# Design review: a nanobody against a Pseudomonadota thioesterase

Target thioesterase: MNLWFRLIWMLLTSRLRPRAGIFDTTVLRMRVLPNDLDFNGHVNNGRYYTLADIGRMDFVLRTGAAKVALQRKAAPIVGDNMAKFRKDLKLFERYELHTRVLGWDEKWVFMEHRFVRGGRVGGLVLMRGLFRARDGVVTPAELLHDMQVDVPSPALPAWVAEWSAACDRLAGDVRAEEALAATPPAPGHRAPELPAARPGHLGGR

Starting nanobody, numbered sequentially along the chain: EVQLVESGGGVVQPGGSLRLSCVASRIIVSDRNMAWYRQTPGNQRDWLATILANGQLAYADSVKGRFTVSRDNAKNTVYLQMNSLRPEDTALYYCRDSDPAYWGQGTLVTVSS

Predicted structure:
Amino acid sequence: MNLWFRLIWMLLTSRLRPRAGIFDTTVLRMRVLPNDLDFNGHVNNGRYYTLADIGRMDFVLRTGAAKVALQRKAAPIVGDNMAKFRKDLKLFERYELHTRVLGWDEKWVFMEHRFVRGGRVGGLVLMRGLFRARDGVVTPAELLHDMQVDVPSPALPAWVAEWSAACDRLAGDVRAEEALAATPPAPGHRAPELPAARPGHLGGR
Amino acid sequence: EVQLVESGGGVVQPGGSLRLSCVASRIIVSDRNMAWYRQTPGNQRDWLATILANGQLAYADSVKGRFTVSRDNAKNTVYLQMNSLRPEDTALYYCRDSDPAYWGQGTLVTVSS
């Protein structure tokens, strides 16, 4: 419920904030609310991702990416998130959610969300995402072309590229495991009573 | 604290040219993405152009081909060369760095006969 109010408030106030270029950092000014906290009085770790979603929506609205995605009937998809937790945000503290694009490859856009208080970063979310229409993924190049901002990606930090490769490897391993489990038994055999998950199957190819 | 000082605005006829300057203090313009925005009365500020730290350029479609962003690292200054000016380019023009905290007072450009 509370995140819906924040989302609606962000949408209603969007025109009061500057329209941004794709390489600018957008800022939302926010406050820690009681329903952001876990039982330990800290901002819930998962809440950083849902707050980042709000910052990302603001960014795509203010850069014009949302308009282009809607024209293609494409929905935003978060492929992967990671978070770095540095310093707790306390109840009712004001903070800024800074959102920016780090770059893109042929498939993924990489974005960073920083939770900033007093000039210090308390938390950080890195994500890679894309837009998907019914006829497939809208590539970053297609999106930028439609936005009339045809520029090459800045170089991604090396560790971001490594993280992205690890995410791809994990996805590939899961797909290989699923394909093996879906293979029918040979004619004349019944599926094993034991779960088909074999020791070591997570190392898929 | 970061200070960005815009200058070079003035009154110009349609089809004319102006060059805006943005002198930065407490940051190095070549280490940052630097951008120009403009604001017309009653509207939100709009992004126009960015020069990235690596030297790449990006332009909003409305100014592409007419405006050129550049920088002079020795003077710690970013420029906006505006050519083929139109009455709709009349606005208050702002310089900004990639960190979002500060807007200067801007420099006024008026395009009129």

All structures and binding effects here are computed predictions, not measurements.

## 1. Leu52→Tyr + Leu57→Phe

With Leu52→Tyr + Leu57→Phe introduced, predicted affinity falls sharply. In the binder's CDR2, Leu52 rests against target Phe23, while Leu57 only grazes target Val151. The candidate has no reliable pose; crowding by the larger rings is one possible cause. The starting design remains the parent sequence.

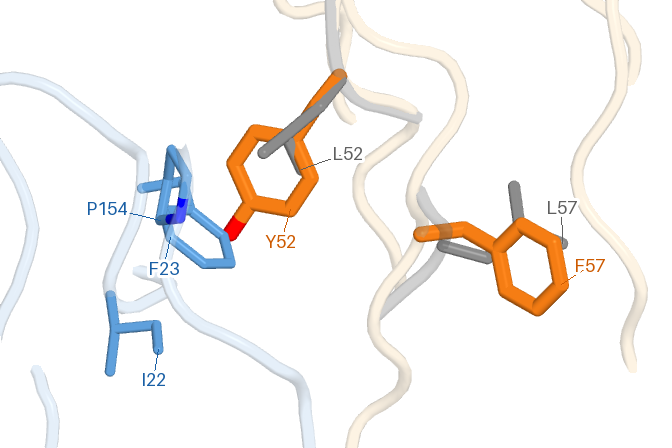
Leu52→Tyr + Leu57→Phe overlaid on the parent pose, with old side chains gray, new ones orange, and target Ile22, Phe23 and Pro154 blue. Each close-up shows one of several predicted models, with close polar atoms joined by dashes; the text goes by what most predictions agree on, which may be fewer bonds.

## 2. Leu52→Asp + Arg96→Leu

Carrying Leu52→Asp + Arg96→Leu, the modelled complex appears far less stable than the parent's. Aspartate would put a charge against target Phe23, and leucine cannot reproduce the hydrogen bond from CDR3 Arg96 to the backbone of target Thr25. Either could explain why no dependable pose emerges.

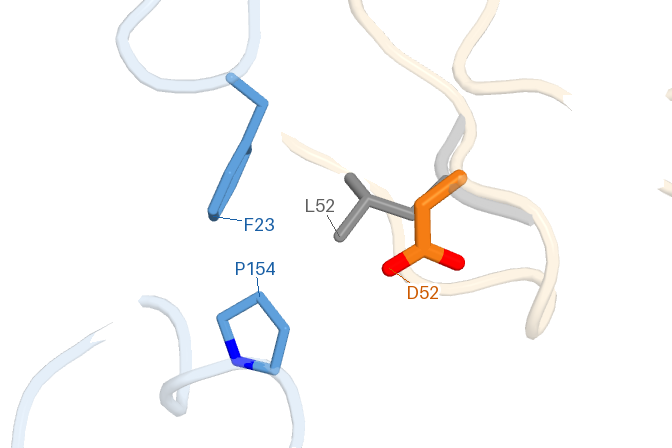
Leu52→Asp overlaid on the parent pose, beside target Phe23 and Pro154.

## 3. Leu52→Ser + Gln56→Tyr

Computed against the parent sequence, Leu52→Ser + Gln56→Tyr is strongly negative for binding. Binder Gln56 normally lies against target Pro152 and hydrogen-bonds to its backbone. Tyrosine may not fit that geometry, and serine offers target Phe23 little nonpolar surface. The new contacts are uncertain.

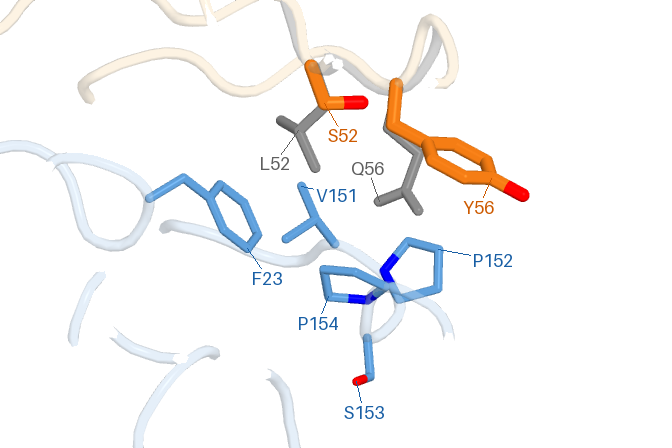
Leu52→Ser + Gln56→Tyr overlaid on the parent pose, near target Phe23 and Pro152.

## 4. Tyr59→Val + Arg96→Thr

With Tyr59→Val + Arg96→Thr, predicted affinity falls. Binder position 59 is marginal before and after, but the short threonine loses arginine's bond to target Thr25. The pose shifts: binder Tyr37 leaves target Pro18 and Ala20, and new hydrogen bonds to the target backbone at Gly21 and Phe23 apparently do not compensate.

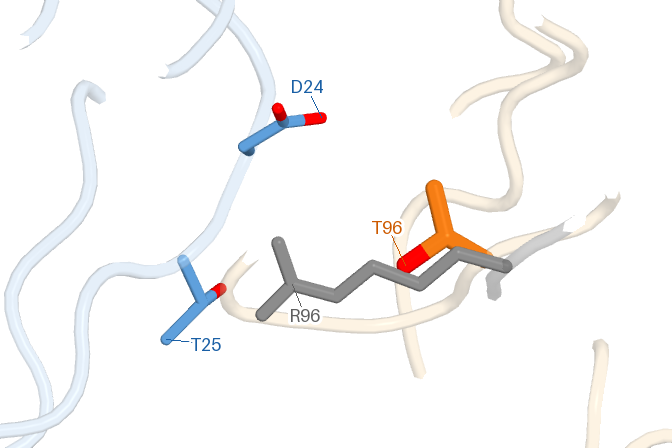
Arg96→Thr beside target Asp24 and Thr25.

## 5. Ala58→Val + Tyr59→His

Carrying Ala58→Val + Tyr59→His, the modelled complex appears more stable, and this candidate becomes the parent sequence. In CDR2, Val58 keeps alanine's contact with target Phe23 and also reaches target Val151, while His59 makes no lasting contact. Added hydrophobic packing may outweigh the loss of hydrogen bonds to target Gln148 and Pro152, though neither substitution is tested alone.

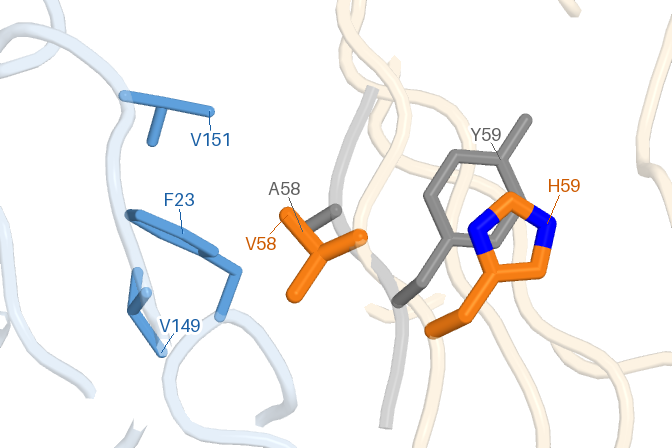
Ala58→Val + Tyr59→His with target Phe23, Val149 and Val151.

## 6. Asn33→Gly + Arg96→Tyr

The computed effect of Asn33→Gly + Arg96→Tyr on binding is strongly negative. CDR1 Asn33 only brushes target Phe23, but glycine could loosen its loop. Tyrosine probably cannot mimic arginine's long, flexible reach to the backbone of target Thr25. No trustworthy pose is available to check either idea.

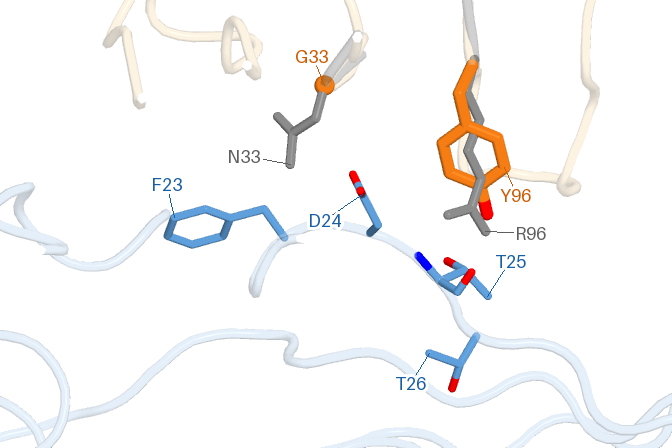
Asn33→Gly + Arg96→Tyr overlaid on the parent pose, along target Phe23 to Thr26.

## 7. Leu52→Trp + Asp99→Ser

With Leu52→Trp + Asp99→Ser introduced, predicted affinity drops steeply. In the parent, CDR3 Asp99 forms a salt bridge with target Arg100, which neutral serine cannot keep. Tryptophan is hydrophobic but may be the wrong shape beside target Phe23. The binder's placement is unresolved.

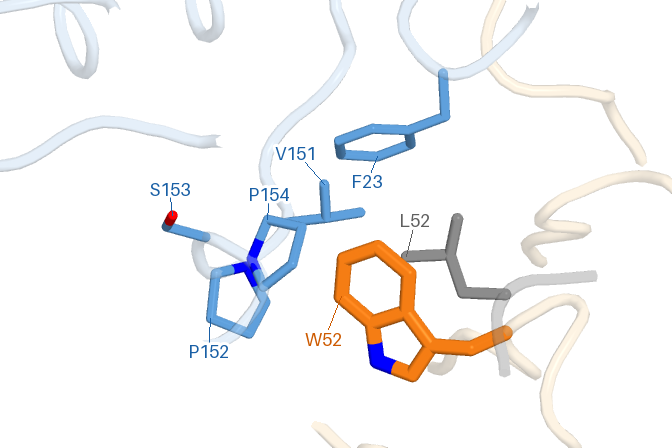
Leu52→Trp with target Phe23 and Val151 to Pro154.

## 8. Asn33→Gln + Asp99→Tyr

Carrying Asn33→Gln + Asp99→Tyr, the modelled complex looks much less stable than the parent's. Glutamine lengthens the amide side chain near target Phe23, while tyrosine replaces the charge facing target Arg100 with a bulky ring. Without a reliable pose, crowding and lost charge pairing both remain plausible.

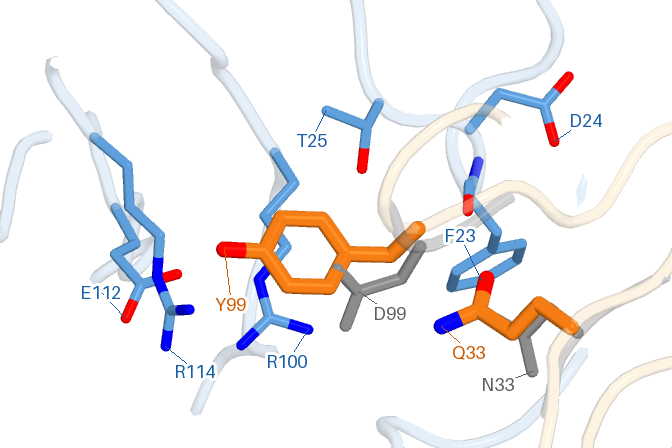
Asn33→Gln + Asp99→Tyr overlaid on the parent pose, near target Phe23, Thr25 and Arg100.

## 9. Leu52→Val + Asp99→Gly

Computed against the parent sequence, Leu52→Val + Asp99→Gly is very unfavorable for binding. Binder Val52 still meets target Phe23, but Gly99 gives up the salt bridge and merely skims target Thr25. In the binder's framework, Trp47 loses its backbone hydrogen bond with target Arg19, and Tyr37 its contact with target Ala20. A regained bond from binder Lys64 to target Gln148 seems insufficient to offset these losses.

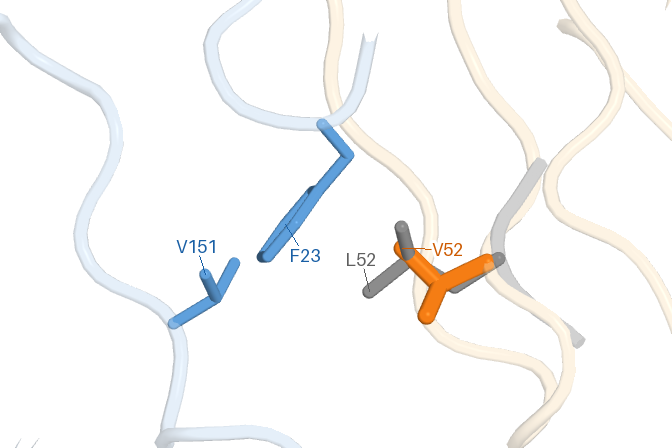
Leu52→Val beside target Phe23 and Val151.

## 10. Leu52→Glu + Asp99→Glu

With Leu52→Glu + Asp99→Glu, expected affinity falls far below the parent's. Binder Glu99 preserves the charge suited to target Arg100, though on a longer arm, whereas Glu52 would press a carboxylate against target Phe23. The latter looks the poorer chemical match, but the pose is uncertain and the effects cannot be separated.

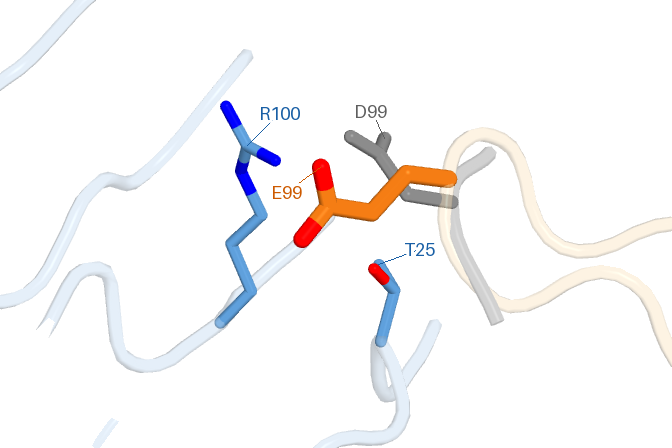
Asp99→Glu overlaid on the parent pose, with target Thr25 and Arg100.

## 11. Leu57→Ile + Pro100→Tyr

Carrying Leu57→Ile + Pro100→Tyr, the modelled complex appears more stable, and both substitutions enter the parent sequence. Binder Ile57 grazes target Val151 as leucine does; Tyr100 keeps a faint contact with target His98 and adds another with target Arg114. These contacts explain little. Elsewhere, binder Lys64 regains its bond to target Gln148, and the backbone of binder Asp99 bonds to target Thr25, perhaps because removing proline lets CDR3 settle differently.

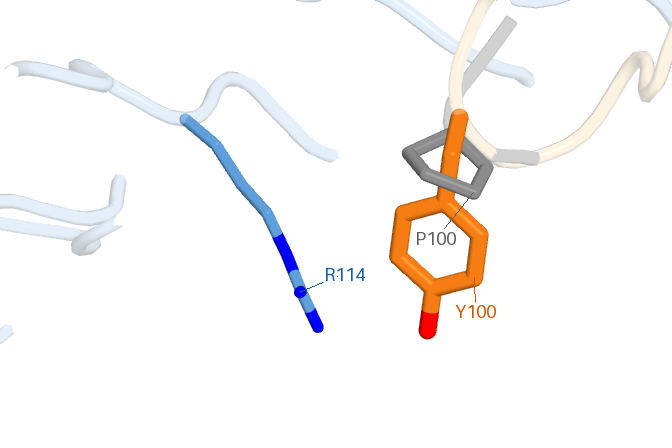
Pro100→Tyr beside target Arg114.

## 12. Asn33→Ile + Ser98→Asn

The computed outcome of Asn33→Ile + Ser98→Asn is strongly negative for binding. In this parent, binder Asn33 hydrogen-bonds to the backbone of target Phe23, and binder Ser98 bonds to both target Asp24 and Thr25. Isoleucine has no polar group to offer, and asparagine may be too large for serine's place. The candidate finds no convincing pose.

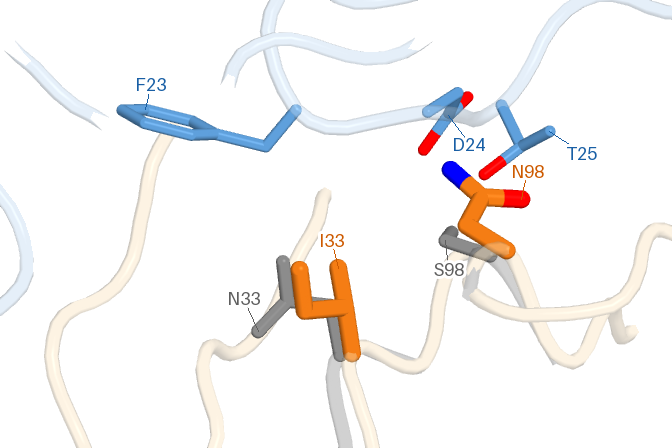
Asn33→Ile + Ser98→Asn overlaid on the parent pose, with target Phe23, Asp24 and Thr25.

## 13. Val58→Gly + Tyr100→Phe

With Val58→Gly + Tyr100→Phe introduced, predicted affinity falls sharply. Glycine removes the side chain nestled against target Phe23, Val149 and Val151 and may make CDR2 too flexible. Phenylalanine removes only a hydroxyl at the interface's edge, so glycine is the likelier cause, although no dependable pose confirms this.

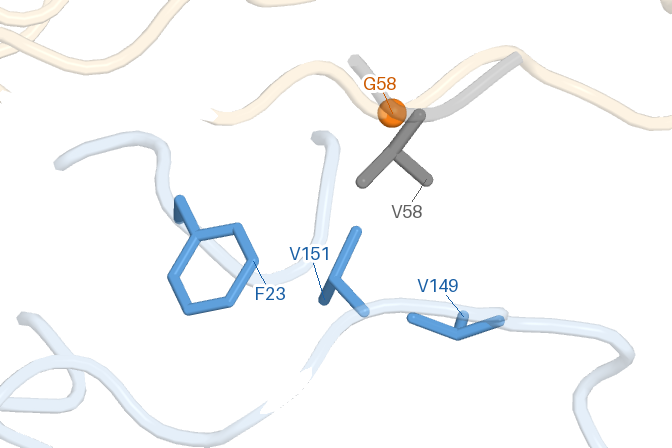
Val58→Gly with target Phe23, Val149 and Val151.

## 14. Val58→Ala + Ala101→Asp

Carrying Val58→Ala + Ala101→Asp, the modelled complex appears more stable, and the candidate becomes the parent sequence. Where CDR3 Ala101 hardly reaches target Val27, aspartate sits against it and forms a salt bridge with target Arg29. The restored binder Ala58 gives up target Val149 and Val151 but keeps Phe23, and binder Gln56 recovers its bond to target Pro152. These polar gains plausibly outweigh the lost packing.

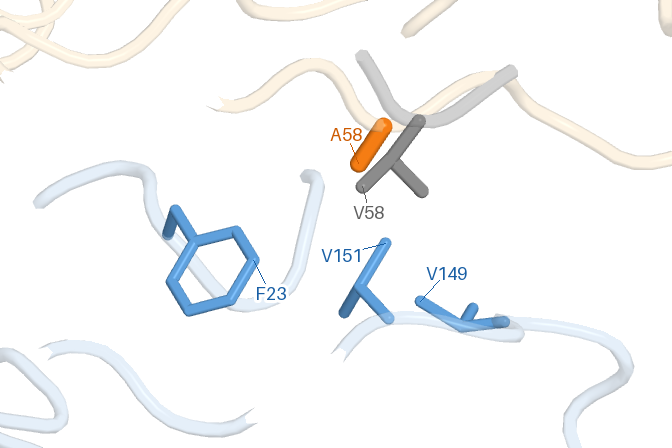
Val58→Ala with target Phe23, Val149 and Val151.

## 15. Asn33→Val + Thr50→Tyr

Computed against the parent sequence, Asn33→Val + Thr50→Tyr is strongly negative for binding. Valine cannot replace asparagine's side-chain bond to target Phe23. CDR2 Thr50 hydrogen-bonds to target Asp24, and tyrosine would carry its hydroxyl much farther out, possibly crowding that loop. The resulting arrangement is unclear.

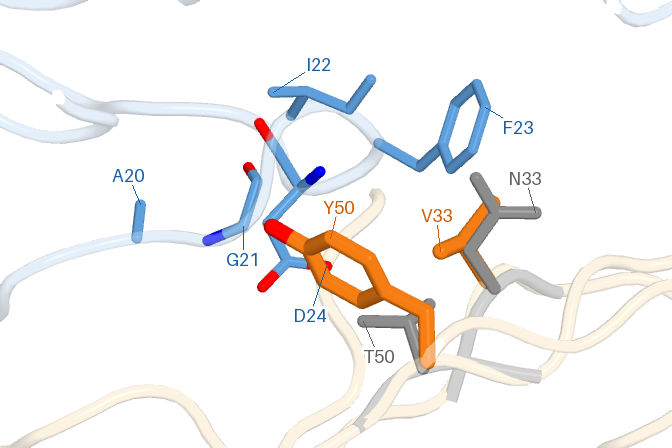
Asn33→Val + Thr50→Tyr overlaid on the parent pose, along target Ala20 to Asp24.

## 16. Leu52→Asn + Asn54→Leu

With Leu52→Asn + Asn54→Leu, predicted affinity drops steeply. A polar amide replaces a hydrophobic partner of target Phe23. Binder Asn54 only skirts target Pro154, so leucine there is probably poorly placed to compensate. No reliable pose results, and the parent sequence stands.

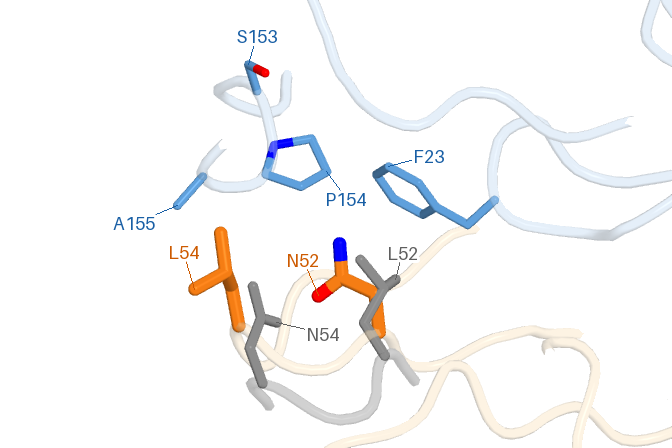
Leu52→Asn + Asn54→Leu near target Phe23 and Pro154.

## The resulting design and what the target favors

Candidate 14 is the best design overall, with far better predicted binding than the start. It carries Leu57→Ile + Tyr59→His + Pro100→Tyr + Ala101→Asp.

Final sequence: EVQLVESGGGVVQPGGSLRLSCVASRIIVSDRNMAWYRQTPGNQRDWLATILANGQIAHADSVKGRFTVSRDNAKNTVYLQMNSLRPEDTALYYCRDSDYDYWGQGTLVTVSS

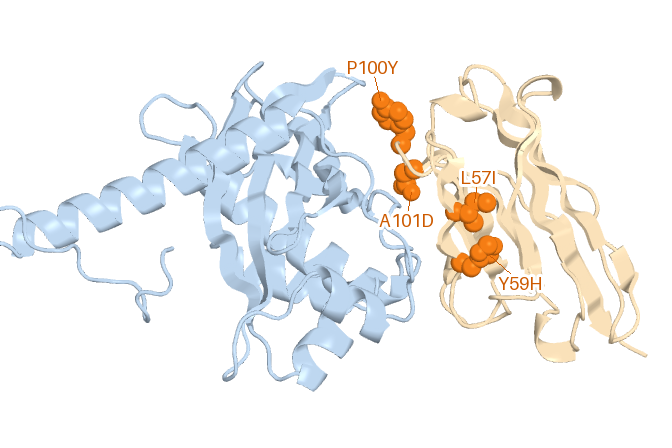
The final complex, with the target pale blue, the binder pale orange and side chains that differ from the start as orange spheres.

The predictions favor a binder that follows the target from Arg15 to Thr25. Framework Tyr37, Gln44, Arg45, Asp46, Trp47 and Trp103 hold much of this stretch through aromatic packing, backbone hydrogen bonds and a salt bridge to target Arg19; their tolerance for substitution is untested.

Around target Phe23, the favored binder residues are leucine at 52 and a small hydrophobic side chain, alanine or valine, at 58. Binder Asn33, Thr50, Arg96 and Ser98 supply hydrogen bonds to target Phe23 through Thr25, while Gln56 and Lys64 bond to the target backbone at Pro152 and Gln148. An acid at binder position 101 complements target Arg29, and tyrosine is accommodated at 100. Binder Asp99 is not among the final design's main contacts, yet every candidate replacing it fares far worse.

Because substitutions always come in pairs, single-position lessons remain inferences. Within that limit, the predictions argue against replacing binder Leu52, even with another hydrophobic residue, against changing Asn33, Arg96 or Asp99, and against glycine at 58 or added bulk at 50 and 98.